# Antibody side chains at the surface of RsfS

The binder, an antibody Fv, covers a protruding loop of the ribosomal silencing factor RsfS from Chloroflexota, along with neighbouring strands and short helices. This surface mixes aliphatic and aromatic side chains with charged ones. All structures and outcomes here are computed, and none has been tested by experiment.

Target: MVHGLINSLEEKKAEDVVLLDLKDIAIFTDYFIICSGTSNRMLNSLVRSVRETAKKKFNIIGKKEGEPQDGWITLDYGDVVVHIFSPKNRAYYQLEKLWEKGRLLLKLK

Starting design: VH: QVQLVQSGAEVKKPGSSVKVSCKASGYTVSKHGVHWVRQAPGQGLEWIGYISLDYDATEYNQNFKDKATITADESTNTAYMELSSLRSEDTAFYFCARYGRGKAYWGQGTTVTVSS VL: DIQLTQSPSSLSASVGDRVTMSCKSSQSFDENPFLAKFLAWYQQKPGKAPKLLIYWLSRLASGVPSRFSGSGSGTDFTLTISSLQPEDIATYYCHQDFSGYTFGGGTKLEIK

Backbone model:
Amino acid sequence: MVHGLINSLEEKKAEDVVLLDLKDIAIFTDYFIICSGTSNRMLNSLVRSVRETAKKKFNIIGKKEGEPQDGWITLDYGDVVVHIFSPKNRAYYQLEKLWEKGRLLLKLK
Amino acid sequence: QVQLVQSGAEVKKPGSSVKVSCKASGYTVSKHGVHWVRQAPGQGLEWIGYISLDYDATEYNQNFKDKATITADESTNTAYMELSSLRSEDTAFYFCARYGRGKAYWGQGTTVTVSS
Amino acid sequence: DIQLTQSPSSLSASVGDRVTMSCKSSQSFDENPFLAKFLAWYQQKPGKAPKLLIYWLSRLASGVPSRFSGSGSGTDFTLTISSLQPEDIATYYCHQDFSGYTFGGGTKLEIK
């Protein structure tokens, strides 16, 4: 499932895609996928692509929080949480630094 | 079914050491790490540290860095916590735990009593 | 690491009452909108290991009755039991694994 969601983000040209492995160190999920989109339209396109892939390929409907205007949307699929940021909010919150105790499995340009 | 079974109660003198075991079943300690938590009598929960063989990592609460040593043995599927230079304030209930998504698996606890 | 302060330290209520208890973070991470998401609650009955009750601020762990709910924002978090049952006698701990691994001091719940 993780690979399928990353592929959907790459197809929509998400920026700076990161996969963090949180198994054994977090109580709430196994993986974070973190990425950026440069506009509200791009953020919405990323959200839609991930949700369509999750439903069609994996038959999973997650919980969505946040809107493109907020600059940070989360898609919670249980085993994985997808974080879709504006570049400004990604730099401000530094989520991957806060979770540096996790294992970095993937970093895409 | 994930299960963590801990070694029995220990009574120790000040200055000695104790090694508590945590045997895992339903998974392997090489794939999932083990946390250690203590609870002094009538007190709250305090995280001690964890070990992950998969990450080749061991982390400690700073307050336990010179007190606790956490190890794991893949061949027996068992995690261990050794407490050194025991004092009366180390008297507590000690738990091992494994975190999982929306679940937490805990051992039954091990009482360590330090008395002269 | 983030420290957690629970209040009250003990609480007494009747069966059927709505019960609330509080957890506050000790740091100025009030502007971190994601801090609230990492908060969990444990239930511990006497002589037993803690049991995960709520994670991700408000999500019920498997097998937890719907009378339990979690909420909060900023530094202020609440566990609520909508209709207290006899089996809810326990001590409740808030927990975070965002910055270190810390627990609150606990709220001991008793039934009148």

The prefixes H: and L: mark heavy- and light-chain residues, numbered sequentially along each chain; unprefixed residues belong to the target. Each round modifies the template, the best design so far.

## 1. L:F98->Y

Consider L:F98->Y, which tends to worsen predicted binding. The CDR-L3 phenylalanine rests against L98 in a target helix. Tyrosine adds a hydroxyl beside this nonpolar contact, but the variant has no reliable pose to show whether that matters.

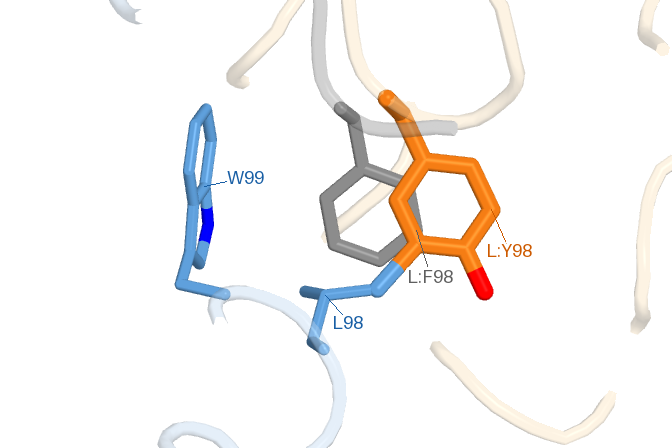
L:F98->Y near L98 and W99, with the old side chain gray, the new one orange and target residues blue. These views use one predicted model apiece and draw its polar contacts as dashes; the text follows the consensus of the predictions, so the two can differ.

## 2. H:G33->S and H:G100->N

Adding H:G33->S and H:G100->N should make binding weaker, by prediction. In the template, H:G33 hydrogen-bonds to D24 through its backbone, while H:G100 grazes A26 and I27. Larger residues might crowd the target loop, though the pose is uncertain and neither swap is isolated.

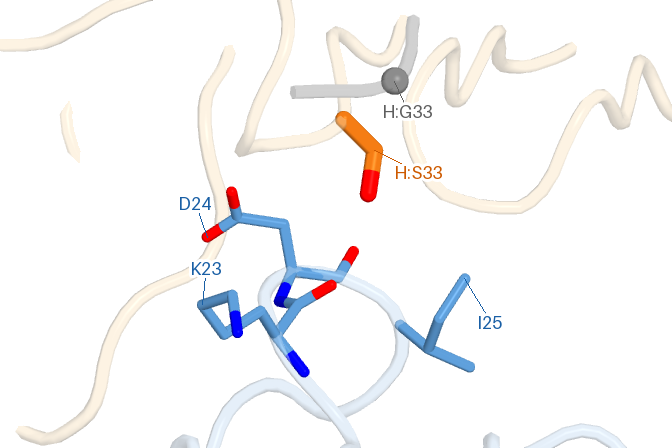
H:G33->S beside K23, D24 and I25.

## 3. L:N32->S and L:R59->W

With L:N32->S and L:R59->W, the binder is predicted to associate less readily. L:N32 only brushes Y93 and L98, whereas L:R59 in CDR-L2 forms a salt bridge with D76. Tryptophan cannot supply that charge, a plausible cost, but no dependable pose emerges.

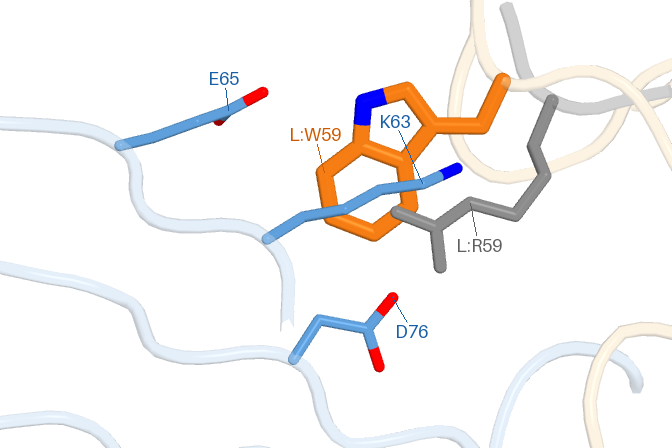
L:R59->W with K63, E65 and D76.

## 4. L:D97->T

Prediction places L:D97->T about level with the template. The CDR-L3 aspartate packs on F28 and hydrogen-bonds to the I27 backbone. Threonine bonds to the I25 backbone instead and keeps the main-chain bond to K101, suggesting that the charge is dispensable. The template stays.

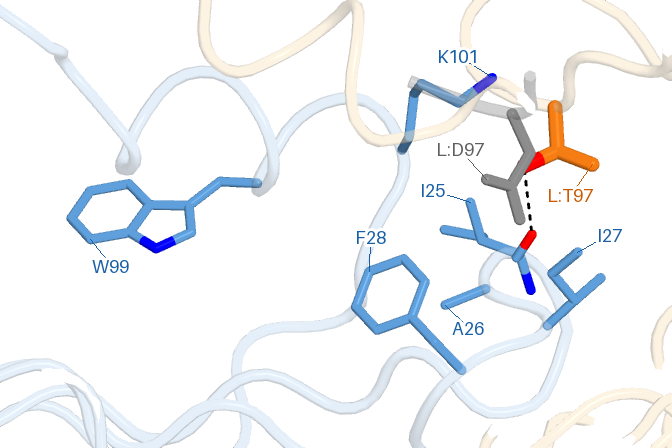
L:D97->T among I25, A26, I27, F28, W99 and K101.

## 5. H:K31->R and L:D97->K

For H:K31->R with L:D97->K, the predicted interface is far worse than the template's. H:K31 scarcely reaches D24, while L:D97 lies against the target loop. A long cation there, near K101, may fit poorly, but without a trustworthy pose the two swaps cannot be told apart.

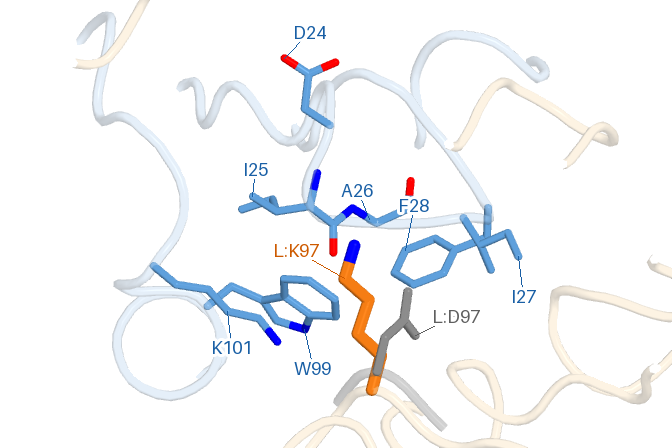
L:D97->K laid onto the template's pose, near D24 through F28, W99 and K101.

## 6. L:D97->G and L:Y101->N

When L:D97->G and L:Y101->N are modeled, the complex is essentially unaffected. Glycine gives up the aspartate's contacts, and asparagine loses the tyrosine's packing and hydrogen bond at I25. Gains elsewhere, including a bond from H:S52 to D24, may compensate. Neither swap is kept.

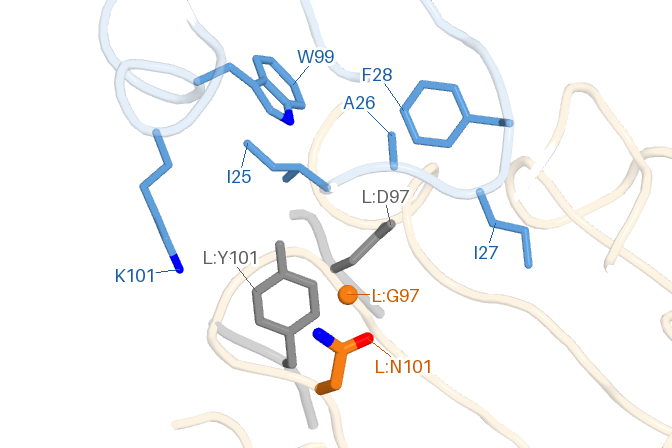
L:D97->G and L:Y101->N near I25 through F28, W99 and K101.

## 7. H:Y99->F and L:E31->G

Consider H:Y99->F with L:E31->G, a pair that tends to worsen predicted binding. H:Y99 in CDR-H3 packs on A26 and I27, and L:E31 skims Y92 and Y93. The pose becomes uncertain, and the old contacts do not reveal whether the missing hydroxyl or a looser CDR-L1 matters.

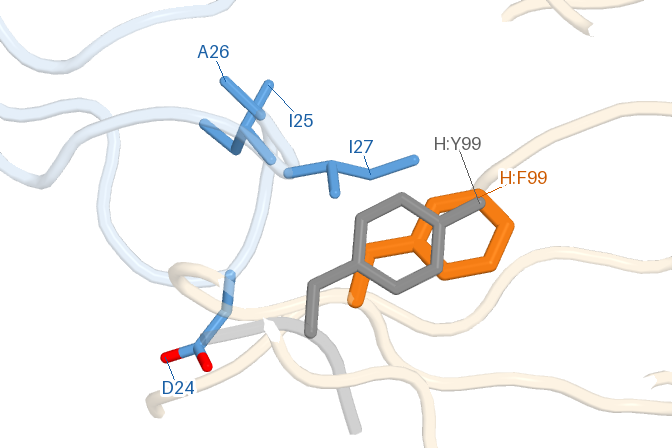
H:Y99->F against D24, I25, A26 and I27.

## 8. L:F38->V

Introducing L:F38->V should leave predicted binding much the same. The CDR-L1 phenylalanine spans F28 and W99, while the smaller valine reaches only F28. The W99 contact seems expendable in this template, which is retained.

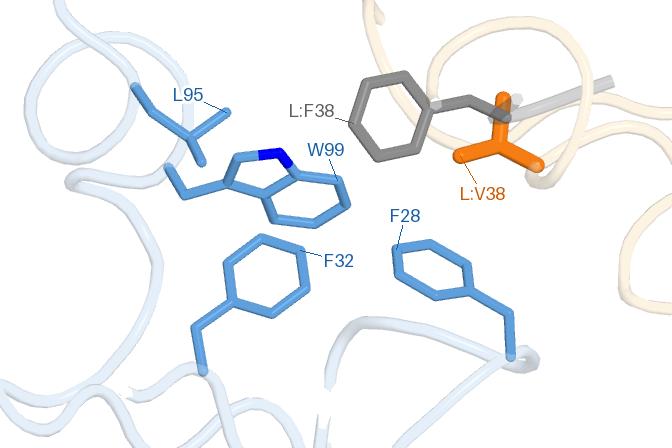
L:F38->V with F28, F32, L95 and W99.

## 9. H:Y55->K and L:K37->M

With H:Y55->K and L:K37->M, the binder is predicted to associate more readily. In CDR-H2, tyrosine hydrogen-bonds to D21 and packs on D21 and R103; lysine forms a salt bridge with D21, packs on I25 and bonds to the K23 backbone. In CDR-L1, methionine trades a salt bridge with E65 for packing on F28, F32, L95 and W99.

Both changes look chemically apt: a cation meets an acid, and a flexible nonpolar chain enters a hydrophobic patch. Their shares cannot be separated, and both join the template.

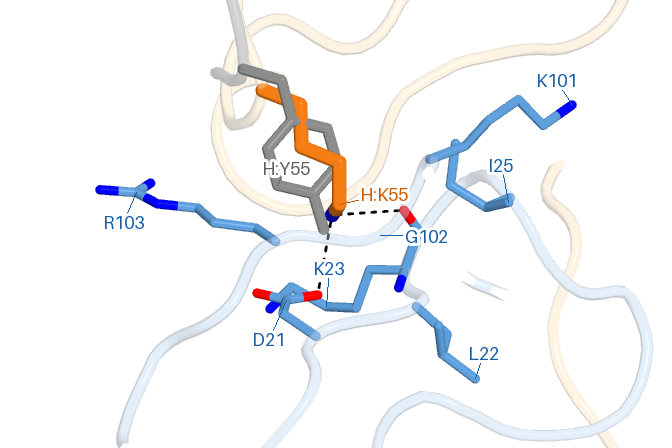
H:Y55->K among D21, L22, K23, I25, K101, G102 and R103.

## 10. L:Y55->R and L:R59->I

Prediction places L:Y55->R with L:R59->I far below the template. Framework residue L:Y55 now packs on F28 and hydrogen-bonds to D76, while L:R59 pairs with E65 and D76 and bonds to T74. No convincing pose remains. Dismantling this polar network is a likely cause, and an arginine at L:55 does not rescue the pair.

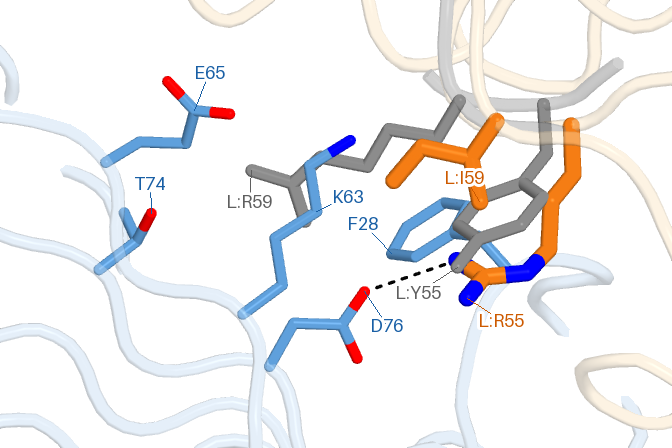
L:Y55->R and L:R59->I near F28, K63, E65, T74 and D76.

## 11. H:Y50->A and L:Y101->W

For H:Y50->A with L:Y101->W, the predicted interface is worse. H:Y50 lightly touches D24 and I25, and L:Y101 bonds to the I25 backbone; neither replacement holds a steady contact. L:M37 also shifts from W99 toward W72. Since round 6 tolerates losing L:Y101, its hydrogen bond alone is an unlikely explanation.

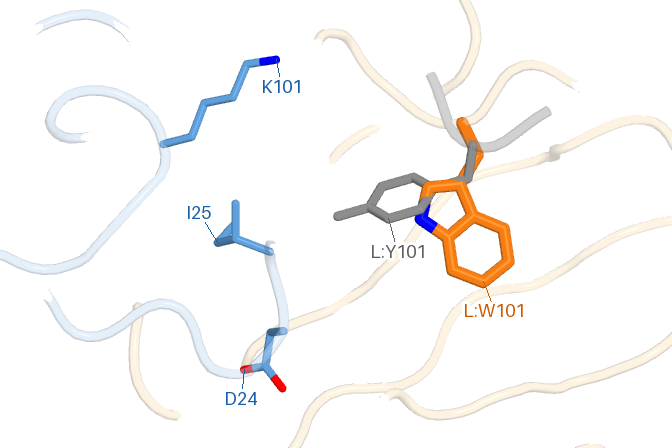
L:Y101->W beside D24, I25 and K101.

## 12. L:E31->D and L:F98->Y

When L:E31->D and L:F98->Y are modeled, the complex is stabilized. Aspartate just reaches Y92, where glutamate has no steady contact, and tyrosine touches L98 more lightly than phenylalanine. These small changes explain little, although H:Y99 gains packing on I25 and H:R101 bonds to the F28 backbone.

Both swaps are kept. L:F98->Y alone fares worse in round 1, so its partner or the altered template may make the difference.

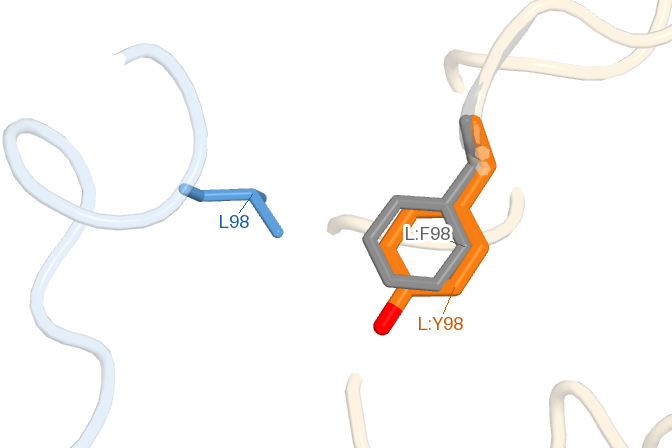
L:F98->Y next to L98.

## 13. L:F38->L

Consider L:F38->L, which tends to worsen predicted binding greatly. Phenylalanine now packs on L98 and W99; leucine keeps W99 but exchanges L98 for F28. Nearby, L:F34 leaves F85 and Y93 for F32 and W99. Valine is tolerated in round 8, before L:M37 arrives, so the ring may matter specifically in this rearranged hydrophobic cluster.

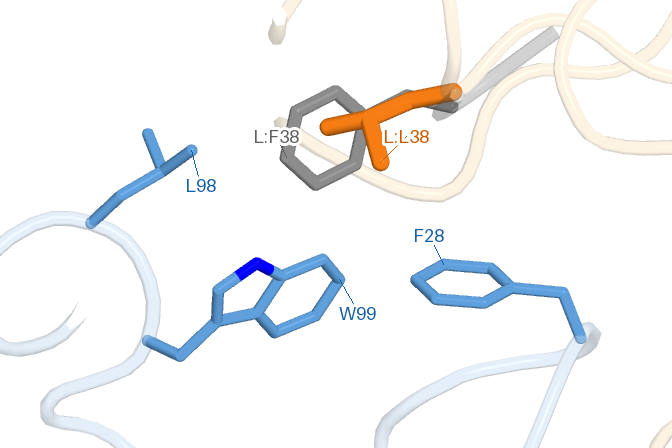
L:F38->L with F28, L98 and W99.

## 14. L:D97->S

Adding L:D97->S should make binding tighter, by prediction. Serine loses the hydrogen bond to the I27 backbone and only grazes that residue, while H:K55 gains packing on G102 and L:M37 on W72. Removing a partly buried charge may help, but threonine and glycine bring no gain in the earlier template, so the benefit could depend on size or context. The swap is kept.

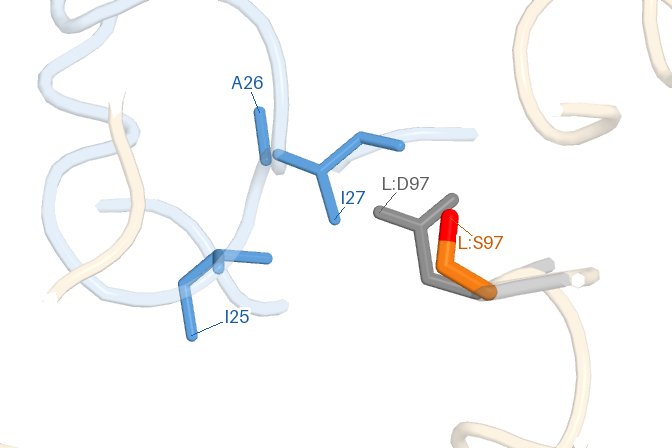
L:D97->S beside I25, A26 and I27.

## 15. H:T28->S and H:K103->R

With H:T28->S and H:K103->R, the binder is predicted to associate about as readily as the template. Neither position contacts the target steadily before or after these conservative swaps, and neither swap is kept.

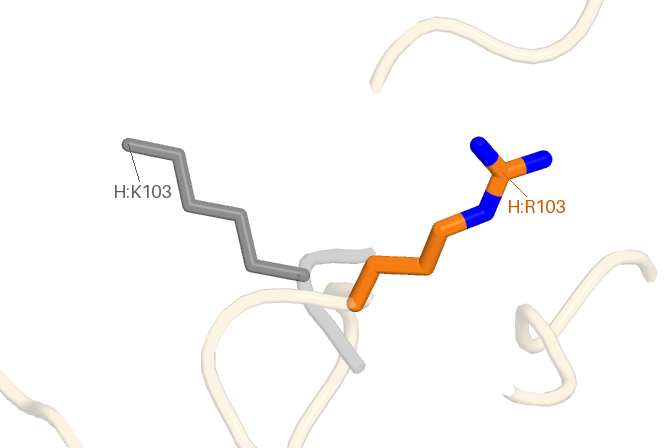
H:K103->R, with no target residue close enough to draw.

## What the target wants from a binder

The best design is that of round 14, carrying H:Y55->K, L:E31->D, L:K37->M, L:D97->S and L:F98->Y. Its predicted interface is confident and far better than the starting one.

Final design: VH: QVQLVQSGAEVKKPGSSVKVSCKASGYTVSKHGVHWVRQAPGQGLEWIGYISLDKDATEYNQNFKDKATITADESTNTAYMELSSLRSEDTAFYFCARYGRGKAYWGQGTTVTVSS VL: DIQLTQSPSSLSASVGDRVTMSCKSSQSFDDNPFLAMFLAWYQQKPGKAPKLLIYWLSRLASGVPSRFSGSGSGTDFTLTISSLQPEDIATYYCHQSYSGYTFGGGTKLEIK

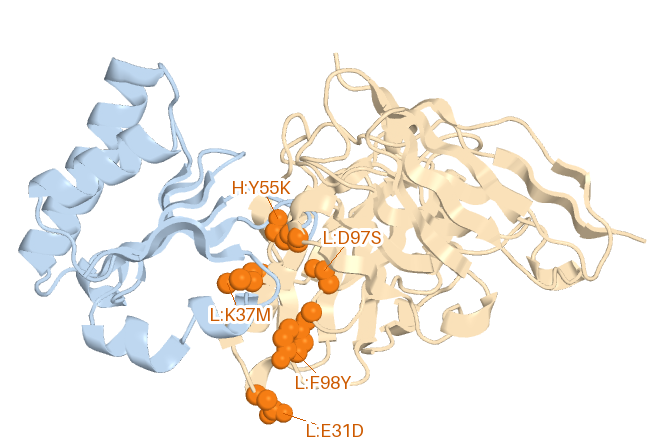
The whole final complex, with the target pale blue, the binder pale orange and side chains that differ from the start as orange spheres.

The predictions favor nonpolar packing flanked by matched charges. L:F34, L:M37, L:F38 and L:W56 cover the hydrophobic surface that includes F32, W72, L95, L98 and W99, with methionine favored at L:37 and an aromatic ring at L:38. Around it, H:K55 pairs with D21, L:R59 with E65 and D76, and H:R101 with D76.

Along the target loop, the models favor hydrogen bonds to D24 from H:G33, H:H35 and H:S52, tyrosines packing on I25, I27 and F28, and a small, neutral serine at L:97. They disfavor leucine at L:38 in the later template. On the weaker evidence of paired swaps, they also argue against removing the L:R59 charge, placing lysine at L:97, or enlarging the glycines that face the loop.